The target is a diadenosine tetraphosphate (Ap4A) hydrolase of the HIT family, from Actinomycetes: MSGCGLCPDGGATPAELAGPALDADGWLAGVLRGYEVPGWFAVFPPRHVESVDALSDGEADELGGALRRLTAAVRSATSCEKVYAVSFGERLPHFHVLIMAVPADLPAELRGAALIGGKDRLNDPAAACDVAQQVAERLRRP

Our starting design is a 72-residue minibinder: GNSWRYRKYDDEVAVIFNDYKSPPPSAAFVRLTKKEFKILLKELKKTKYYKNIELMTKKEFEKLVKKVKKLS

The site takes in the target's strand residues Leu22, Asp23, Trp27 and Leu28, loops bearing Gly11, Pro46 and Arg47, and helical stretches around Glu62 and Arg140. The binder meets it with three strands, their loops and its second helix. Every structure and binding effect we discuss is a computed prediction, and none is measured in a laboratory. Each substitution is in the binder, and each mutant is built on, and compared with, the best design so far.

We begin with p.Ile16Thr, which is predicted to bind worse. Isoleucine, on the second strand, lies against the target's Asp23 and Gly26. The smaller, more polar threonine reaches only Asp23, so the cost probably comes from leaving Gly26 uncovered.

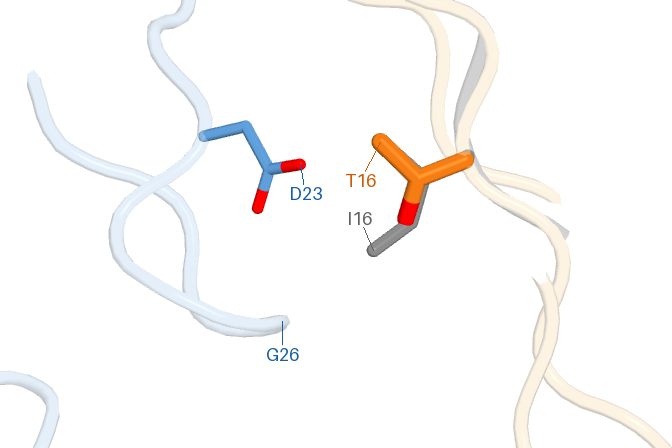
The p.Ile16Thr substitution beside target Asp23 and Gly26, with the old side chain gray, the new one orange and target residues blue. Dashes in these pictures mark polar contacts in a single prediction; the discussion ignores those that don't recur across predictions.

With p.Glu62Gln, in the binder's second helix, computed binding goes up. Glutamate simply rests against target Gly11, whereas glutamine hydrogen-bonds to its backbone, plausibly because an amide can donate a hydrogen bond and a carboxylate cannot. Binder Phe29 also gains a backbone-to-backbone hydrogen bond with Gly11. We carry Gln62 forward.

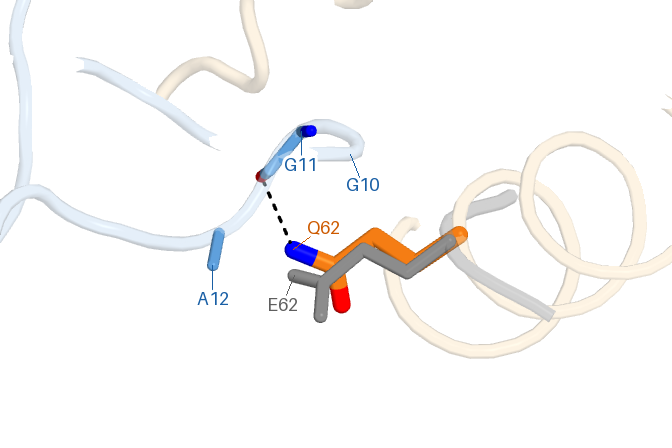
The p.Glu62Gln substitution with target Gly10, Gly11 and Ala12.

The loop mutant p.Pro25Arg is predicted to bind far worse. Proline sits against the target's Ala136 and Glu137. Arginine forms a salt bridge with Glu137, but gives up Ala136 and brings positive charge close to target Arg140, while binder Pro24 leaves target Gln133. Repulsion and a looser loop may outweigh the new bridge.

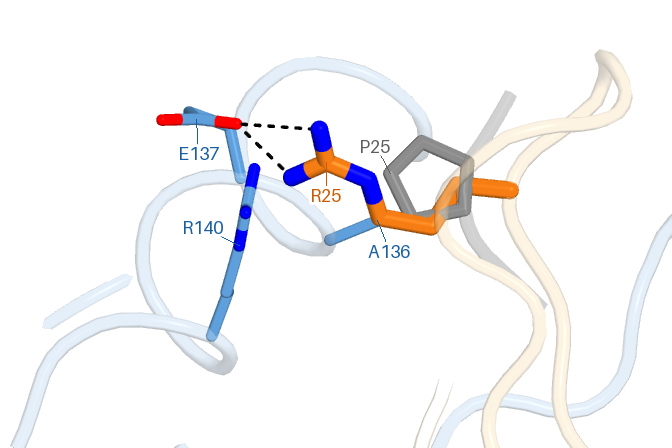
The p.Pro25Arg substitution with target Ala136, Glu137 and Arg140.

Next door, p.Pro24Ser is predicted to weaken binding. The proline ring leans on target Gln133, which serine only grazes. Serine also frees the backbone, so both contact and stiffness may be lost.

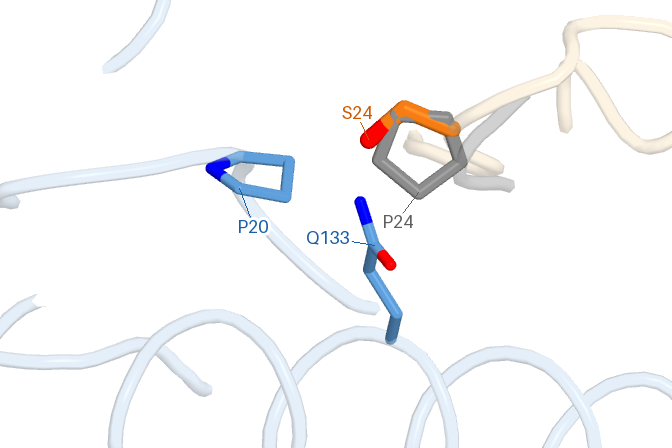
The p.Pro24Ser substitution with target Pro20 and Gln133.

For p.Tyr9Lys, computed binding goes down sharply. This loop tyrosine covers target Gly58 and hydrogen-bonds to target Glu62. Lysine might seem suited to a nearby glutamate, but the mutant cannot be placed on the target with confidence, so we cannot read its contacts. Perhaps a flexible chain is a poor substitute for the flat ring.

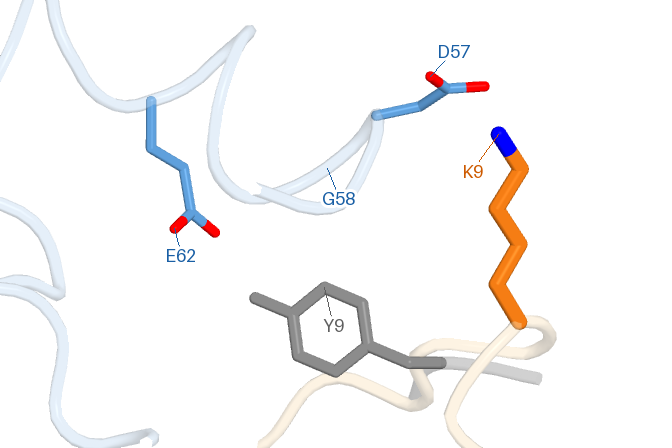
The p.Tyr9Lys mutant laid onto the earlier design's pose, with target Asp57, Gly58 and Glu62.

Back on the second strand, p.Ile16Phe is predicted to weaken binding greatly. Phenylalanine keeps isoleucine's contacts with target Asp23 and Gly26 and adds Leu28, but binder Phe29 loses the target's Leu22, Asp23 and Trp27. The new ring seems to crowd its neighbour. Taken with threonine, this suggests that position 16 needs a medium-sized hydrophobic residue.

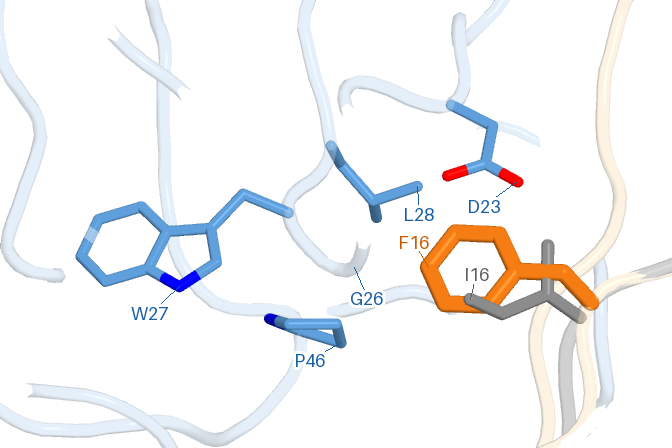
The p.Ile16Phe substitution with target Asp23, Gly26, Trp27, Leu28 and Pro46.

On the third strand, p.Phe29Met is predicted to bind about as well, and we keep phenylalanine. Its ring lies among the target's Pro8, Leu22, Asp23, Gly26, Trp27, Leu28 and Pro46. Methionine lets go of Pro8, Leu22 and the backbone bond to Gly11, but retains the rest. A pliable hydrophobic chain apparently fills this space well enough.

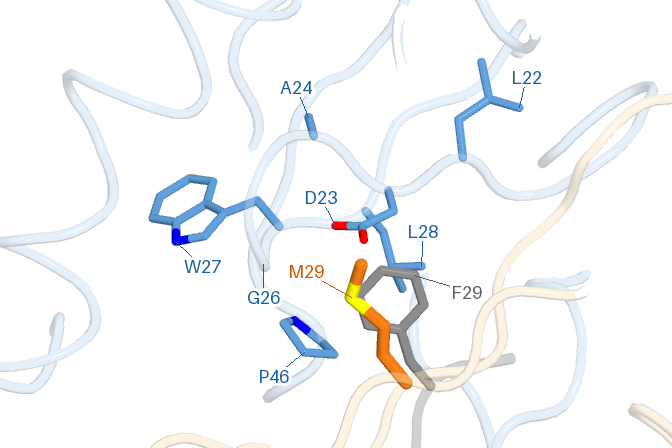
The p.Phe29Met substitution with target Leu22, Asp23, Gly26, Trp27, Leu28 and Pro46.

Along the same strand, p.Ala27Thr is predicted to bind much worse. The backbone hydrogen bond to target Ala21 survives, and threonine adds contact with target Asp23, but binder Phe29 loses its backbone bond to Gly11. A branched side chain may nudge the strand out of place, although methionine's tolerance of that same loss suggests it is not the whole explanation.

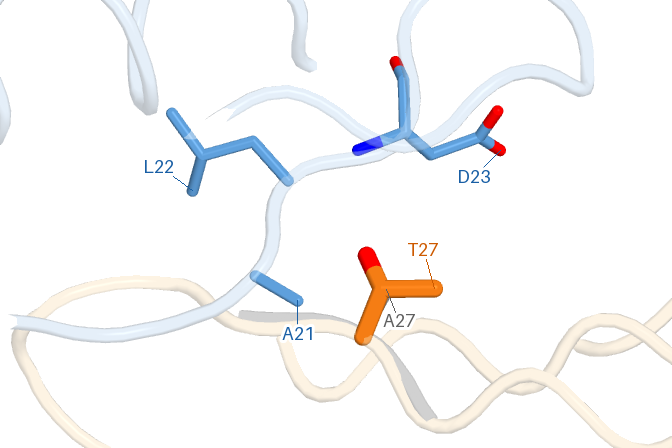
The p.Ala27Thr substitution with target Ala21, Leu22 and Asp23.

With p.Tyr20Lys, computed binding goes down. This loop tyrosine rests against target Arg140. Lysine keeps that contact and adds a hydrogen bond through the backbone, but placing one positive charge beside another probably costs more than the bond returns.

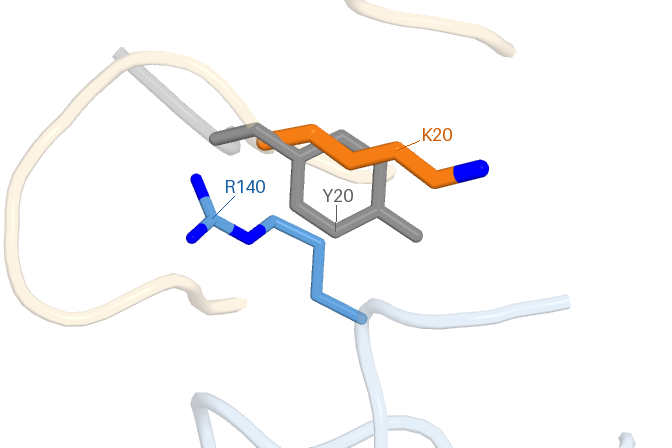
The p.Tyr20Lys substitution with target Arg140.

At the same position, p.Tyr20Asp is predicted to strengthen binding. Aspartate replaces tyrosine's contact with a salt bridge to Arg140, and binder Asn18 now touches and hydrogen-bonds to that arginine too. Binder Arg5 ends up near its positive charge, apparently at a bearable cost. Both position 20 mutants thus point to charge complementarity. Asp20 joins Gln62 in the best design so far.

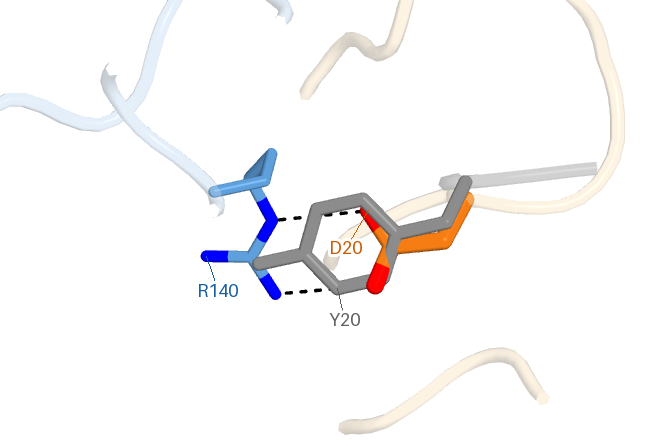
The p.Tyr20Asp substitution with target Arg140.

The mutant p.Leu55Lys leaves computed binding essentially unchanged. Neither residue makes lasting contact with the target from this loop, which likely explains the indifference. Leucine stays.

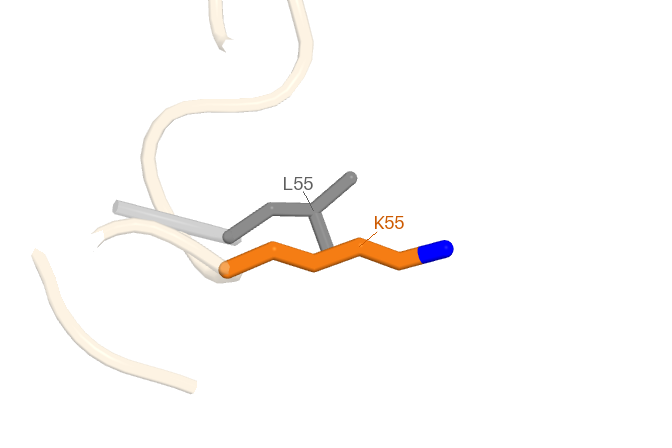
The p.Leu55Lys substitution, with no target residue close enough to draw.

In the second helix, p.Val65Gln is predicted to bind far worse. Valine nestles against target Gly10, while glutamine hydrogen-bonds to that residue's backbone. Elsewhere, binder Tyr9 shifts onto target Glu59, losing Gly58 and its hydrogen bond to target Glu62. The longer side chain may gain its bond by shifting the binder's seat.

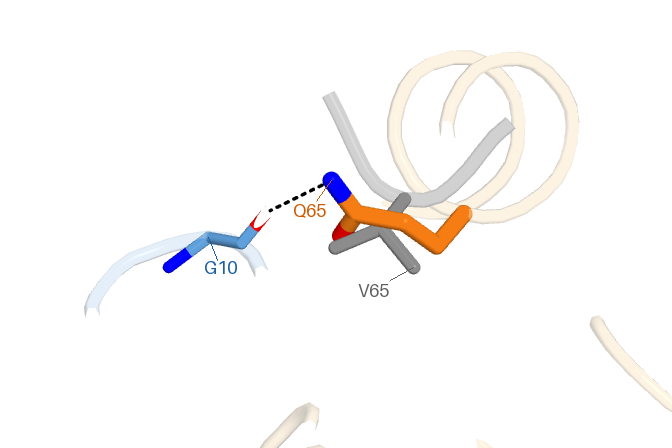
The p.Val65Gln substitution with target Gly10.

Computed binding also goes down steeply with p.Phe29Trp. Tryptophan retains the target's Pro8, Leu28 and Pro46 and hydrogen-bonds to the Gly26 backbone, but loses phenylalanine's close fit against Leu22, Asp23, Gly26 and Trp27. Binder Ile16 comes away from Asp23 as well. The double ring is probably too large to settle in.

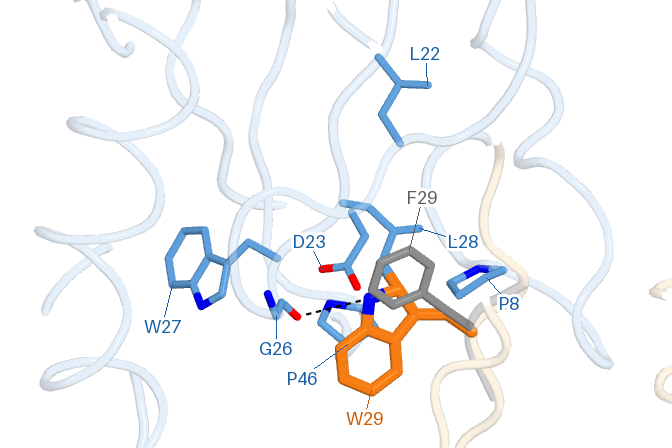
The p.Phe29Trp substitution with target Pro8, Leu22, Asp23, Gly26, Trp27, Leu28 and Pro46.

The second-strand mutant p.Ala14Leu is predicted to bind better. Alanine makes no sustained contact, whereas leucine reaches target Pro46, likely burying more nonpolar surface. Binder Tyr9 also settles against target Glu62, although Phe29 loses target Leu22. We keep Leu14 alongside Asp20 and Gln62.

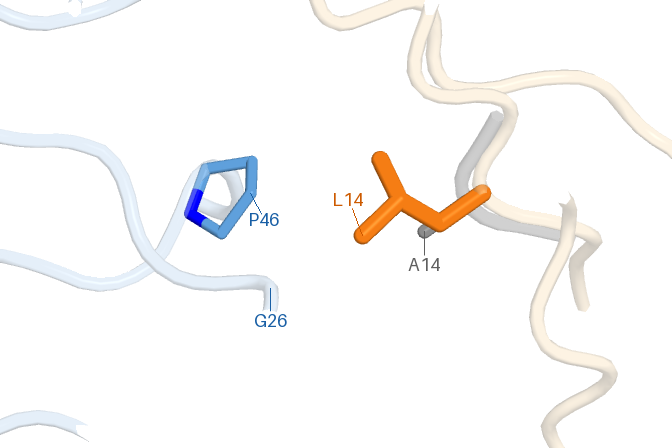
The p.Ala14Leu substitution with target Gly26 and Pro46.

With p.Glu12His, computed binding stays about level. Glutamate and histidine alike only brush target Arg47, so this loop position is probably too peripheral for its charge to matter much. Glutamate remains.

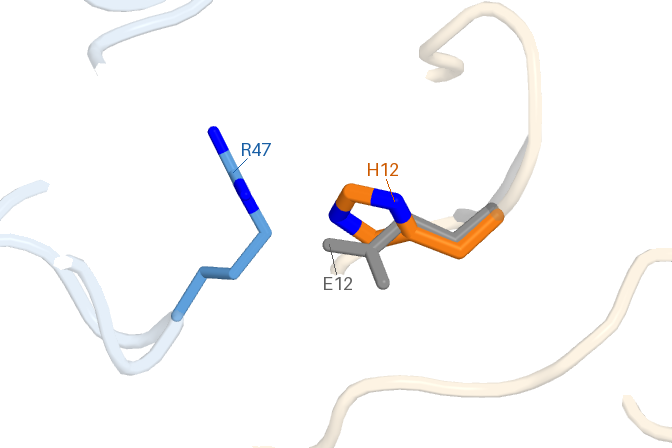
The p.Glu12His substitution with target Arg47.

The substitution p.Phe29Thr is predicted to weaken binding severely. Threonine keeps target Pro8 and the backbone bond to Gly11, but abandons Asp23, Gly26, Trp27, Leu28 and Pro46. Binder Arg7 and Tyr9 lose hydrogen bonds too. Threonine seems too small for the space that phenylalanine and methionine fill.

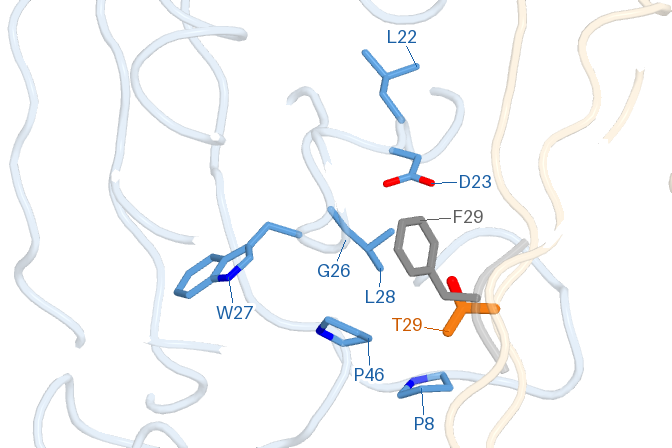
The p.Phe29Thr substitution with target Pro8, Leu22, Asp23, Gly26, Trp27, Leu28 and Pro46.

The best design overall is p.Ala14Leu+p.Tyr20Asp+p.Glu62Gln, which has a confidently modelled interface and is predicted to bind far better than the start: GNSWRYRKYDDEVLVIFNDDKSPPPSAAFVRLTKKEFKILLKELKKTKYYKNIELMTKKEFQKLVKKVKKLS

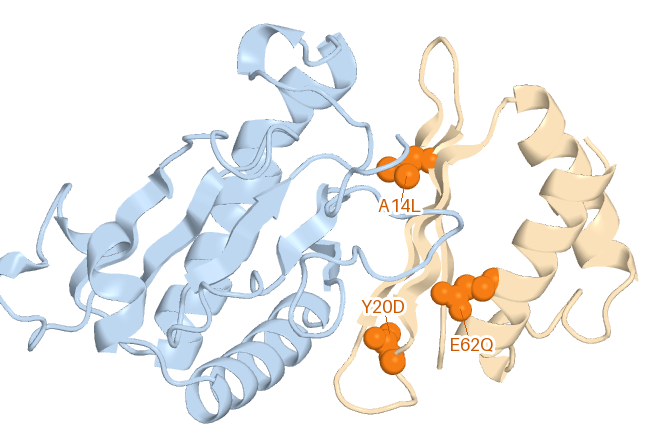
The final complex, with the target pale blue, the binder pale orange and side chains that differ from the start as orange spheres.

So what does this target want? At the centre, the predictions favor hydrophobic side chains of matching size: phenylalanine or methionine at binder position 29 against target Trp27 and Leu28, isoleucine at 16 over Gly26, and leucine at 14 against Pro46. Around these, they favor a negative charge at 20 facing target Arg140, a neutral amide at 62 for the Gly11 backbone, and tyrosine at 9 beside target Glu62. They also favor keeping prolines at 24 and 25, alanine at 27 and valine at 65. Binder Arg5 and Arg7 form salt bridges with target Asp23 and Glu62 respectively, though neither is tested here, while positions 12 and 55 tolerate the changes tried.

The predictions argue against positive charge at 20 or 25, near Arg140, against side chains too large or too small at 16 and 29, and against gaining a hydrogen bond or salt bridge at the expense of the surrounding fit.